# Substitutions in a nanobody against a Bradyrhizobium ketosteroid isomerase-related protein

The target is a ketosteroid isomerase-related protein from Bradyrhizobium.

Target sequence: MPSHVDLAKLFLNILGSGNLSSLKDIFSEDIRIEYPGLRAVTGSGKVVLLLKRIFSQFETLRFEALDFIQDGEKLCVTWKNDGRLKTGDAFRNEGATVLHIKNGAIDYVSDYFKYDRKDTQP

Starting nanobody, numbered sequentially: QVQLVESGGGLVQAGGSLRLSCAASGSSGRFLAEGWYRQAPGKQRELVAAIGLFGNIEYADSVKGRFTLSRDNAKNTVYLQMNSLKPEDTAVYYCNVDDLTEYWGQGTQVTVSS

The predicted pose of the binder on its target:
Amino acid sequence: MPSHVDLAKLFLNILGSGNLSSLKDIFSEDIRIEYPGLRAVTGSGKVVLLLKRIFSQFETLRFEALDFIQDGEKLCVTWKNDGRLKTGDAFRNEGATVLHIKNGAIDYVSDYFKYDRKDTQP
Amino acid sequence: QVQLVESGGGLVQAGGSLRLSCAASGSSGRFLAEGWYRQAPGKQRELVAAIGLFGNIEYADSVKGRFTLSRDNAKNTVYLQMNSLKPEDTAVYYCNVDDLTEYWGQGTQVTVSS
């Protein structure tokens, strides 16, 4: 049986895998996501679609989970990532993801990036 | 609901320059992608340049080195600087944004004369 930590690692692995359809198997129907800069999106289908459009921009992407802080249903995972955009550009980011996990499913995701948007623009 | 206001088109001599602007309103955040497409008479609409969420920019091969896409986040506006214009660049240019729904501008005519 996967722990909350195992579920968070699986989530990050799926984001880097290019096979995001399996996210629906770990999301609740009413999942809500708050992705930096975008308005919040609710619903498993819409959240999977959003994440597909975001992460389809990468040719490669790998996450490294660093720390896990858990209190009840809430889990914060810190991470680094690196990869390559389909344009050929190298990419890296660092941040934290707050997850709410209930009944073995993720029902909330909020990402926090270490870098400002202006710092990541070309 | 997003509204796009395009400006900057017109008639220019070959070798000249134009700068197109697309200001977006009605959005509570930024977009997954923003950019410009063009359609010449009798041709399909084609990508000219687009900027993604991570600042990655894609250009059509025919415009690389001549056109530059940029974004002003404070004004929610994208710009297309078009240099070394050729008659083949003559088209209606459309602003496009993606926010899980695609939005299109009304189009602005660019005509490049010999």

All structures and binding effects described here are computed, and however plausible, none has been measured.

## L32E/N56L/D99L

L32E/N56L/D99L ranks lower than the starting design, which remains the running best. Originally, binder L32 rests against target L50, R53 and I54, N56 meets target L85, and D99 forms a salt bridge with target R39. The candidate has no reliable placement. Burying a charge or losing the bridge could be responsible.

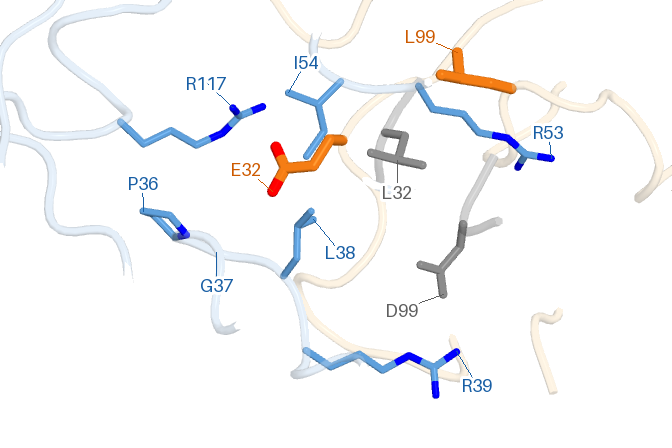
L32E and D99L on the earlier pose, with old side chains gray, new ones orange, and target residues, including R39, R53 and I54, blue. Throughout, dashed lines are the polar contacts of just the one model drawn; the discussion ignores those that don't recur across predictions.

## S28T

S28T is predicted to be neutral and is not kept. Serine and threonine at this CDR1 position both only graze target R39, so the added methyl group probably has little to act on.

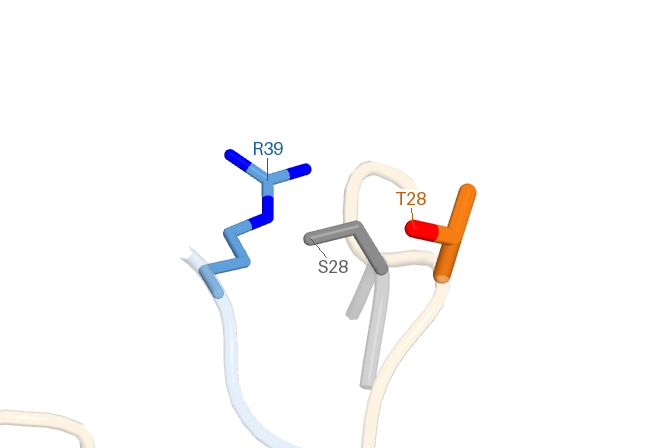
S28T beside target R39.

## G29R/L32E/L53W

G29R/L32E/L53W is a poorer predicted binder. In the running best, G29 brushes target G37, while L53 in CDR2 nestles among target Y35, L38 and I54. The candidate's binding mode is uncertain. Tryptophan may be too bulky there, or glutamate unsuited to the largely nonpolar surroundings of binder L32.

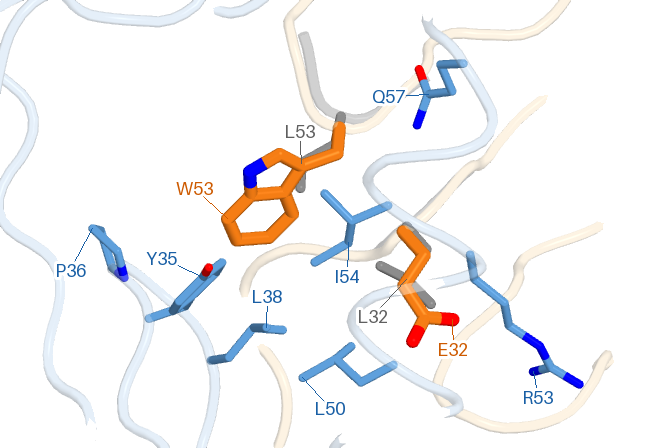
L53W and L32E with target Y35, L38, L50 and I54.

## L100G

L100G is predicted to impair binding. This CDR3 leucine lies against target helix residues L49, L50 and R53, and with glycine no convincing complex emerges. Glycine has no side chain to cover that surface and may also loosen the loop.

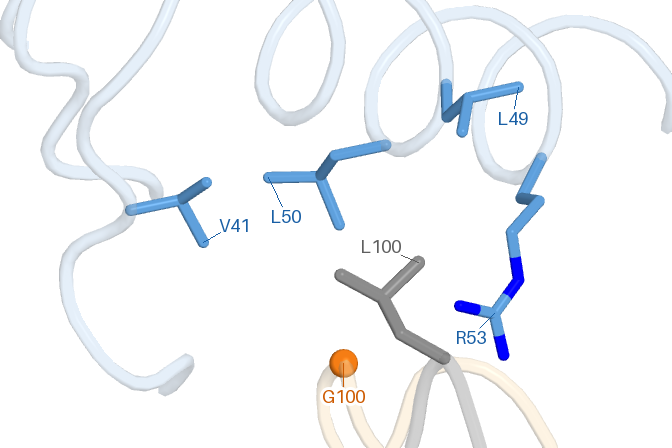
L100G with target L49, L50 and R53.

## N56Q

N56Q ranks far higher and becomes the running best. Asparagine in this CDR2 position touches only target L85. Glutamine keeps that contact, reaches target T87 and hydrogen-bonds to target Q57, which also gains a backbone hydrogen bond with binder L32. The extra methylene probably brings the amide within reach of a partner.

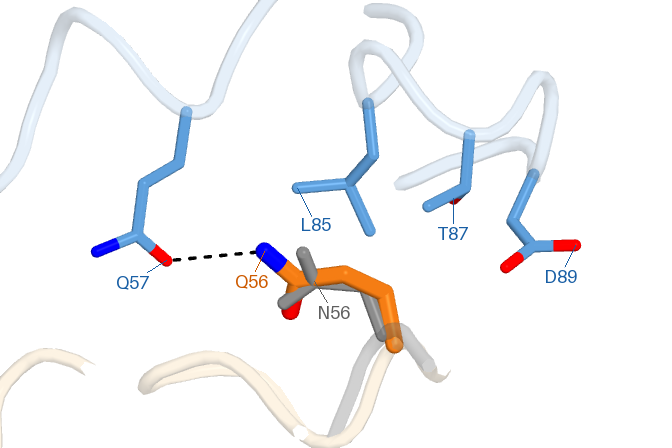
N56Q with target Q57, L85 and T87.

## S28T/R30Q/T101P

S28T/R30Q/T101P is expected to enhance affinity and is carried forward with N56Q. In CDR1, R30 gives up a salt bridge to target D119, while Q30 pairs backbone to backbone with target G37 and hydrogen-bonds to target R117. Binder L53 also gains packing and a backbone hydrogen bond with that arginine.

A neutral amide may suit the neighborhood of target R117 better than another positive charge. Binder T28 only skims target R39 and P101 makes no lasting contact, but the credit cannot be assigned to any one substitution.

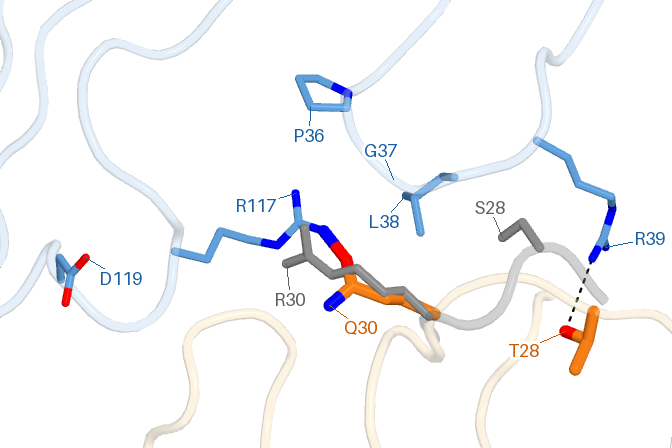
R30Q and S28T with target G37, R39, R117 and D119.

## L32Y

L32Y is predicted to be strongly deleterious. Leucine fits against target L50, R53 and I54 and makes a backbone hydrogen bond with target Q57. Tyrosine retains only L50 of these and meets target L38 instead, suggesting that its ring is too large for the leucine's place on the helix.

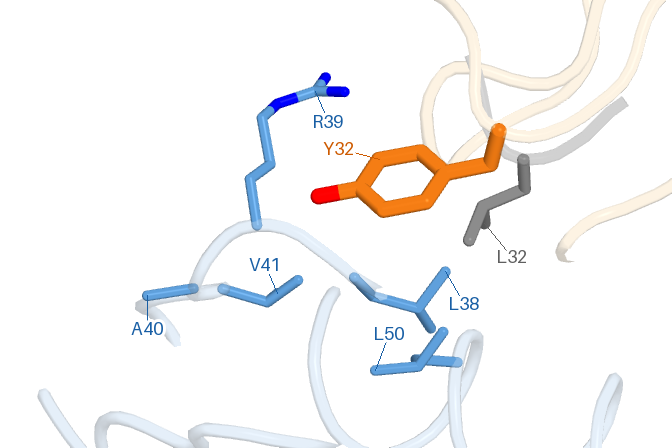
L32Y with target L38 and L50, the old binder overlaid on the new pose.

## Q30R/Q56G/L100G

Q30R/Q56G/L100G ranks far lower, and its position on the target is unresolved. It removes the binder amides that bond to target R117 and Q57, along with the leucine covering target L49 and L50. L100G was already unfavorable alone, and the other losses may compound it.

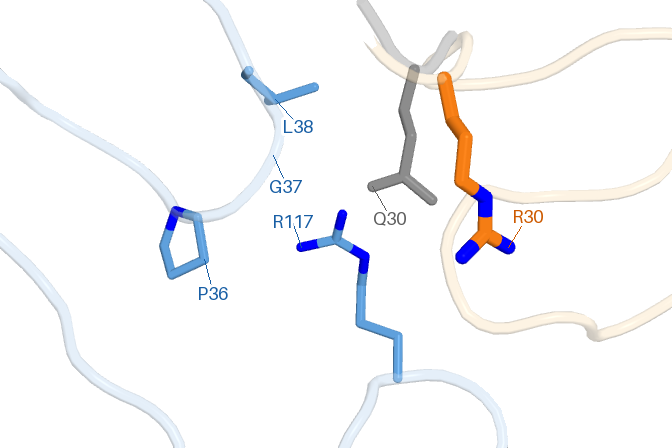
Q30R on the earlier pose, near target G37 and R117.

## F54V

F54V is expected to reduce affinity sharply. The CDR2 phenylalanine sits among target I54, Q57, F58, L85, F91 and R117, and the valine candidate cannot be placed with confidence. A short, branched side chain probably cannot fill this largely hydrophobic site or engage its aromatic rings.

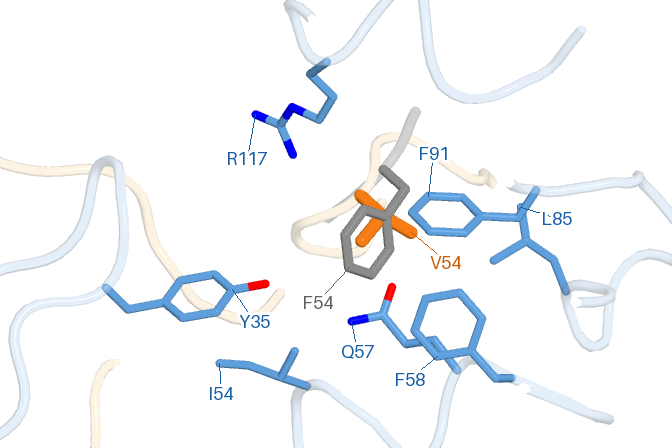
F54V among target I54, F58, L85 and F91.

## G29S/L32M/Q56D

G29S/L32M/Q56D is a much poorer predicted binder, with no dependable pose. Methionine is more flexible than the leucine fitted against target L50 and I54. Aspartate is charged and shorter than the glutamine that reaches target Q57, and serine may constrain the loop near target G37. Any of these could contribute.

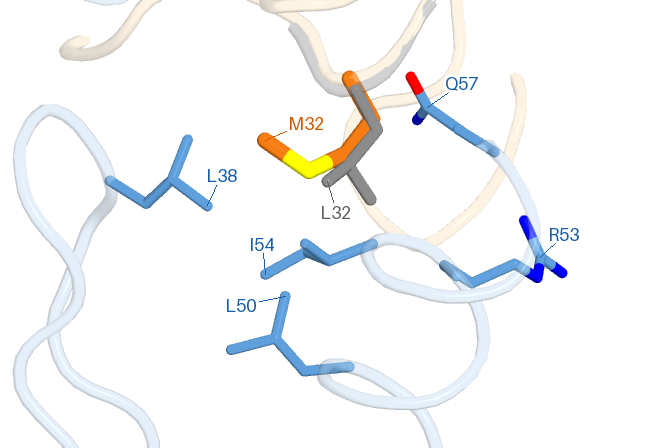
L32M on the earlier pose, with target L50, R53 and I54.

## G29E/D99N/L100Y

G29E/D99N/L100Y ranks about level with the running best and is not adopted. Binder E29 now leans on target R39, and N99 replaces the salt bridge to that arginine with a backbone hydrogen bond. Y100 keeps target L50 but trades target L49 and R53 for L38, R39 and V41, adding hydrogen bonds to R39. The new contacts plausibly offset those lost.

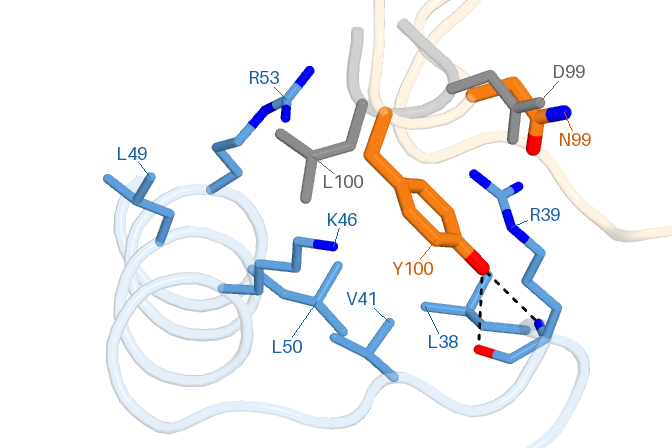
L100Y and D99N with target L38, R39, V41 and L50.

## G29S/Q30R/L100G

G29S/Q30R/L100G is predicted to impair binding severely. It removes both the glutamine bonded to target R117 and the CDR3 leucine on the target helix. No trustworthy complex is available to explain the result, though L100G is again a likely contributor.

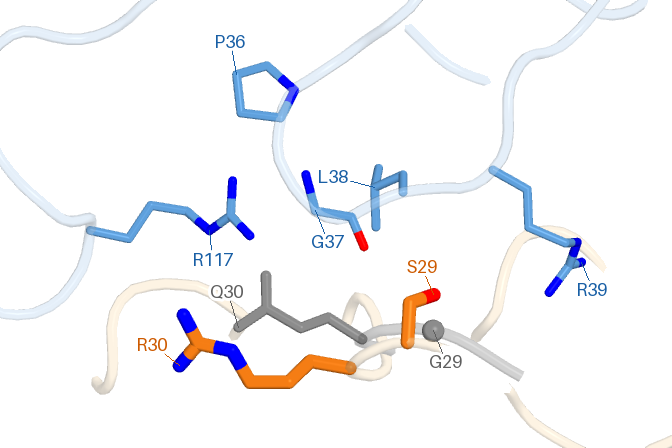
Q30R and G29S on the earlier pose, near target G37 and R117.

## D98Q

D98Q alone ranks far lower. The CDR3 aspartate forms a salt bridge with target R53, whereas the candidate docks differently, with Q98 hydrogen-bonded to target N13. The charge pair appears to help set the nanobody's orientation in a way that a longer, neutral side chain does not.

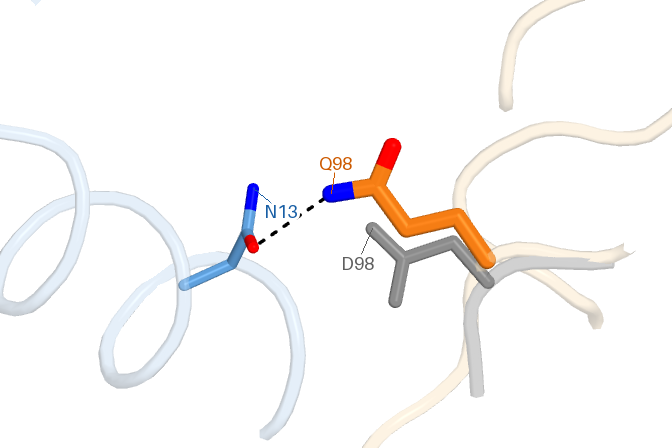
D98Q with target N13, the old binder overlaid on the new pose.

## L100G

Made on the current running best, L100G is predicted to be highly deleterious. The side chain covering target L49, L50 and R53 is gone, and the placement is again uncertain. Since tyrosine was tolerated in combination, hydrophobic bulk may matter more here than leucine's exact shape.

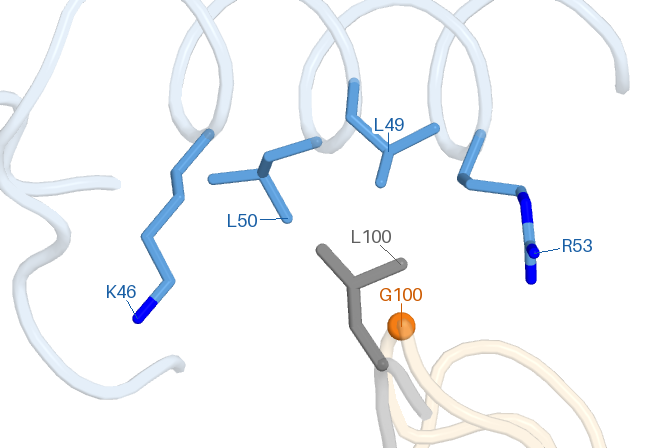
L100G on the earlier pose, with target K46, L49, L50 and R53.

## L32R/G52A/L53F

A large drop in affinity is expected for L32R/G52A/L53F. Binder R32 puts a positive charge beside target R53, and A52 settles against target Q57. F53 gains target Y35 but loses target I54 and the backbone hydrogen bonds that leucine made. Binder F54 also parts from target I54 and L85, so both repulsion and a disturbed CDR2 fit are plausible causes.

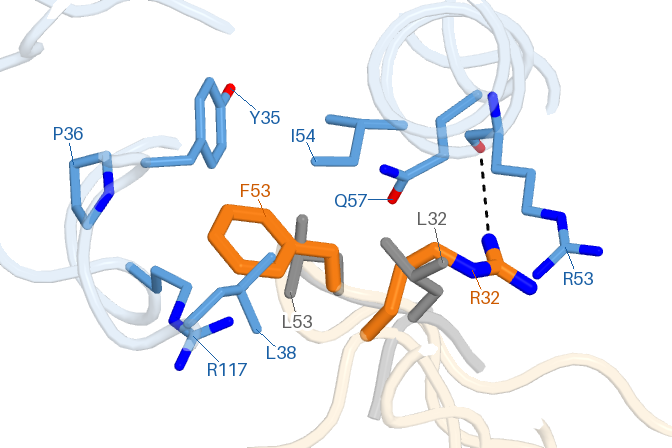
L53F and L32R with target Y35, L38, R53 and I54.

## L32Y/E58R/D99Q

L32Y/E58R/D99Q is a far poorer predicted binder and has no well-defined binding mode. L32Y, costly alone, may be explanation enough. D99Q also removes the charge paired with target R39, while binder E58 had only a glancing contact with target T87.

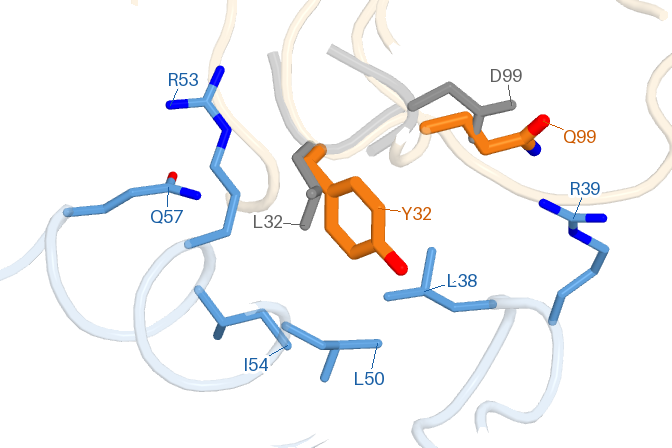
L32Y and D99Q with target R39, L50, R53 and I54.

## L32F/D98Y/D99S

L32F/D98Y/D99S ranks much lower. It removes the acids paired with target R53 and R39 and puts a ring where leucine met the target helix. Its own contacts cannot be read reliably, but the result agrees with those of L32Y and D98Q.

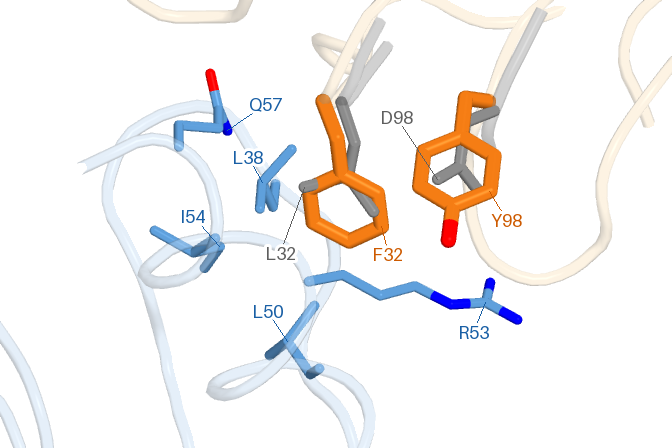
L32F and D98Y with target L50, R53 and I54.

## G52K/L53I/G55V

G52K/L53I/G55V is predicted to weaken binding greatly. The glycines had little contact, whereas K52 makes a backbone hydrogen bond with target R117 and V55 touches target L85. However, I53 loses target I54 and Q57, and binder F54 leaves target L85 while gaining target Y35 and F113. The hydrogen bonds from binder Q30 to target R117 and from L32 to target Q57 also disappear. Replacing the glycines may reshape CDR2 at the expense of its existing fit.

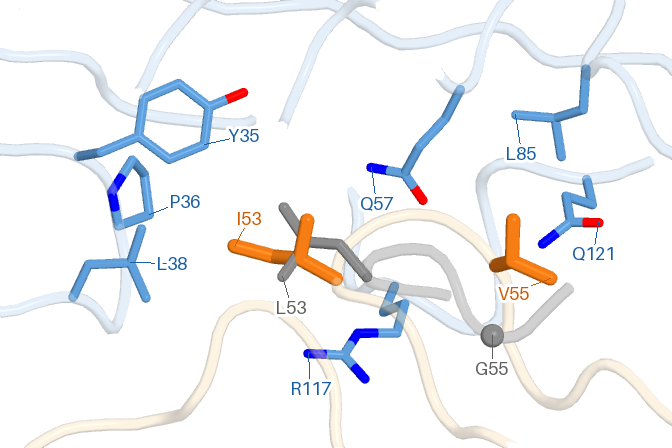
L53I and G55V with target Y35, L38, L85 and R117.

## S28T/R30Q/N56Q/T101P

The best design overall carries S28T/R30Q/N56Q/T101P. It is a far better predicted binder than the start, with moderate confidence in its modelled interface.

Final sequence: QVQLVESGGGLVQAGGSLRLSCAASGSTGQFLAEGWYRQAPGKQRELVAAIGLFGQIEYADSVKGRFTLSRDNAKNTVYLQMNSLKPEDTAVYYCNVDDLPEYWGQGTQVTVSS

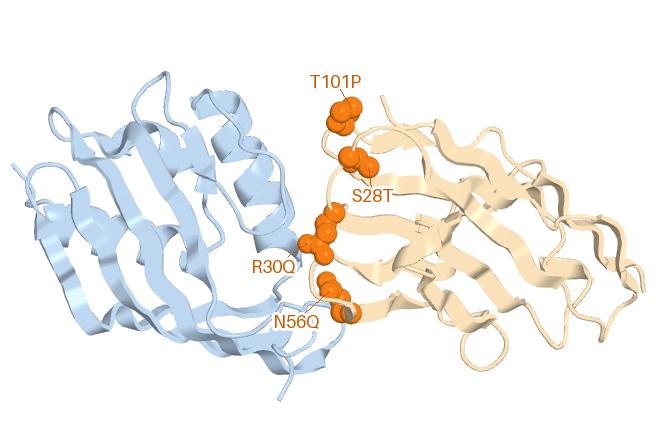
The final complex, with the target pale blue, the binder pale orange and the substituted side chains as orange spheres.

The predictions favor a closely fitted hydrophobic center. Binder L32 lies on target L50, R53 and I54, L53 spans target L38, I54 and R117, and the F54 ring occupies the site lined by target F58, L85 and F91. Binder position 100 appears to need a substantial side chain, either leucine or, alongside G29E/D99N, tyrosine.

Around that center, they favor glutamine at binder position 56 to reach target Q57 and aspartate at 98 to pair with target R53. Glutamine at 30, facing target R117, is supported only as part of a combination. The salt bridge from binder D99 to target R39 seems replaceable when other contacts compensate.

They disfavor shrinking binder F54 or L100, neutralizing D98 and placing tyrosine at 32. On the less direct evidence of combined substitutions, they also argue against a charge at binder position 32, rings at 53 and bulk in place of G52 and G55.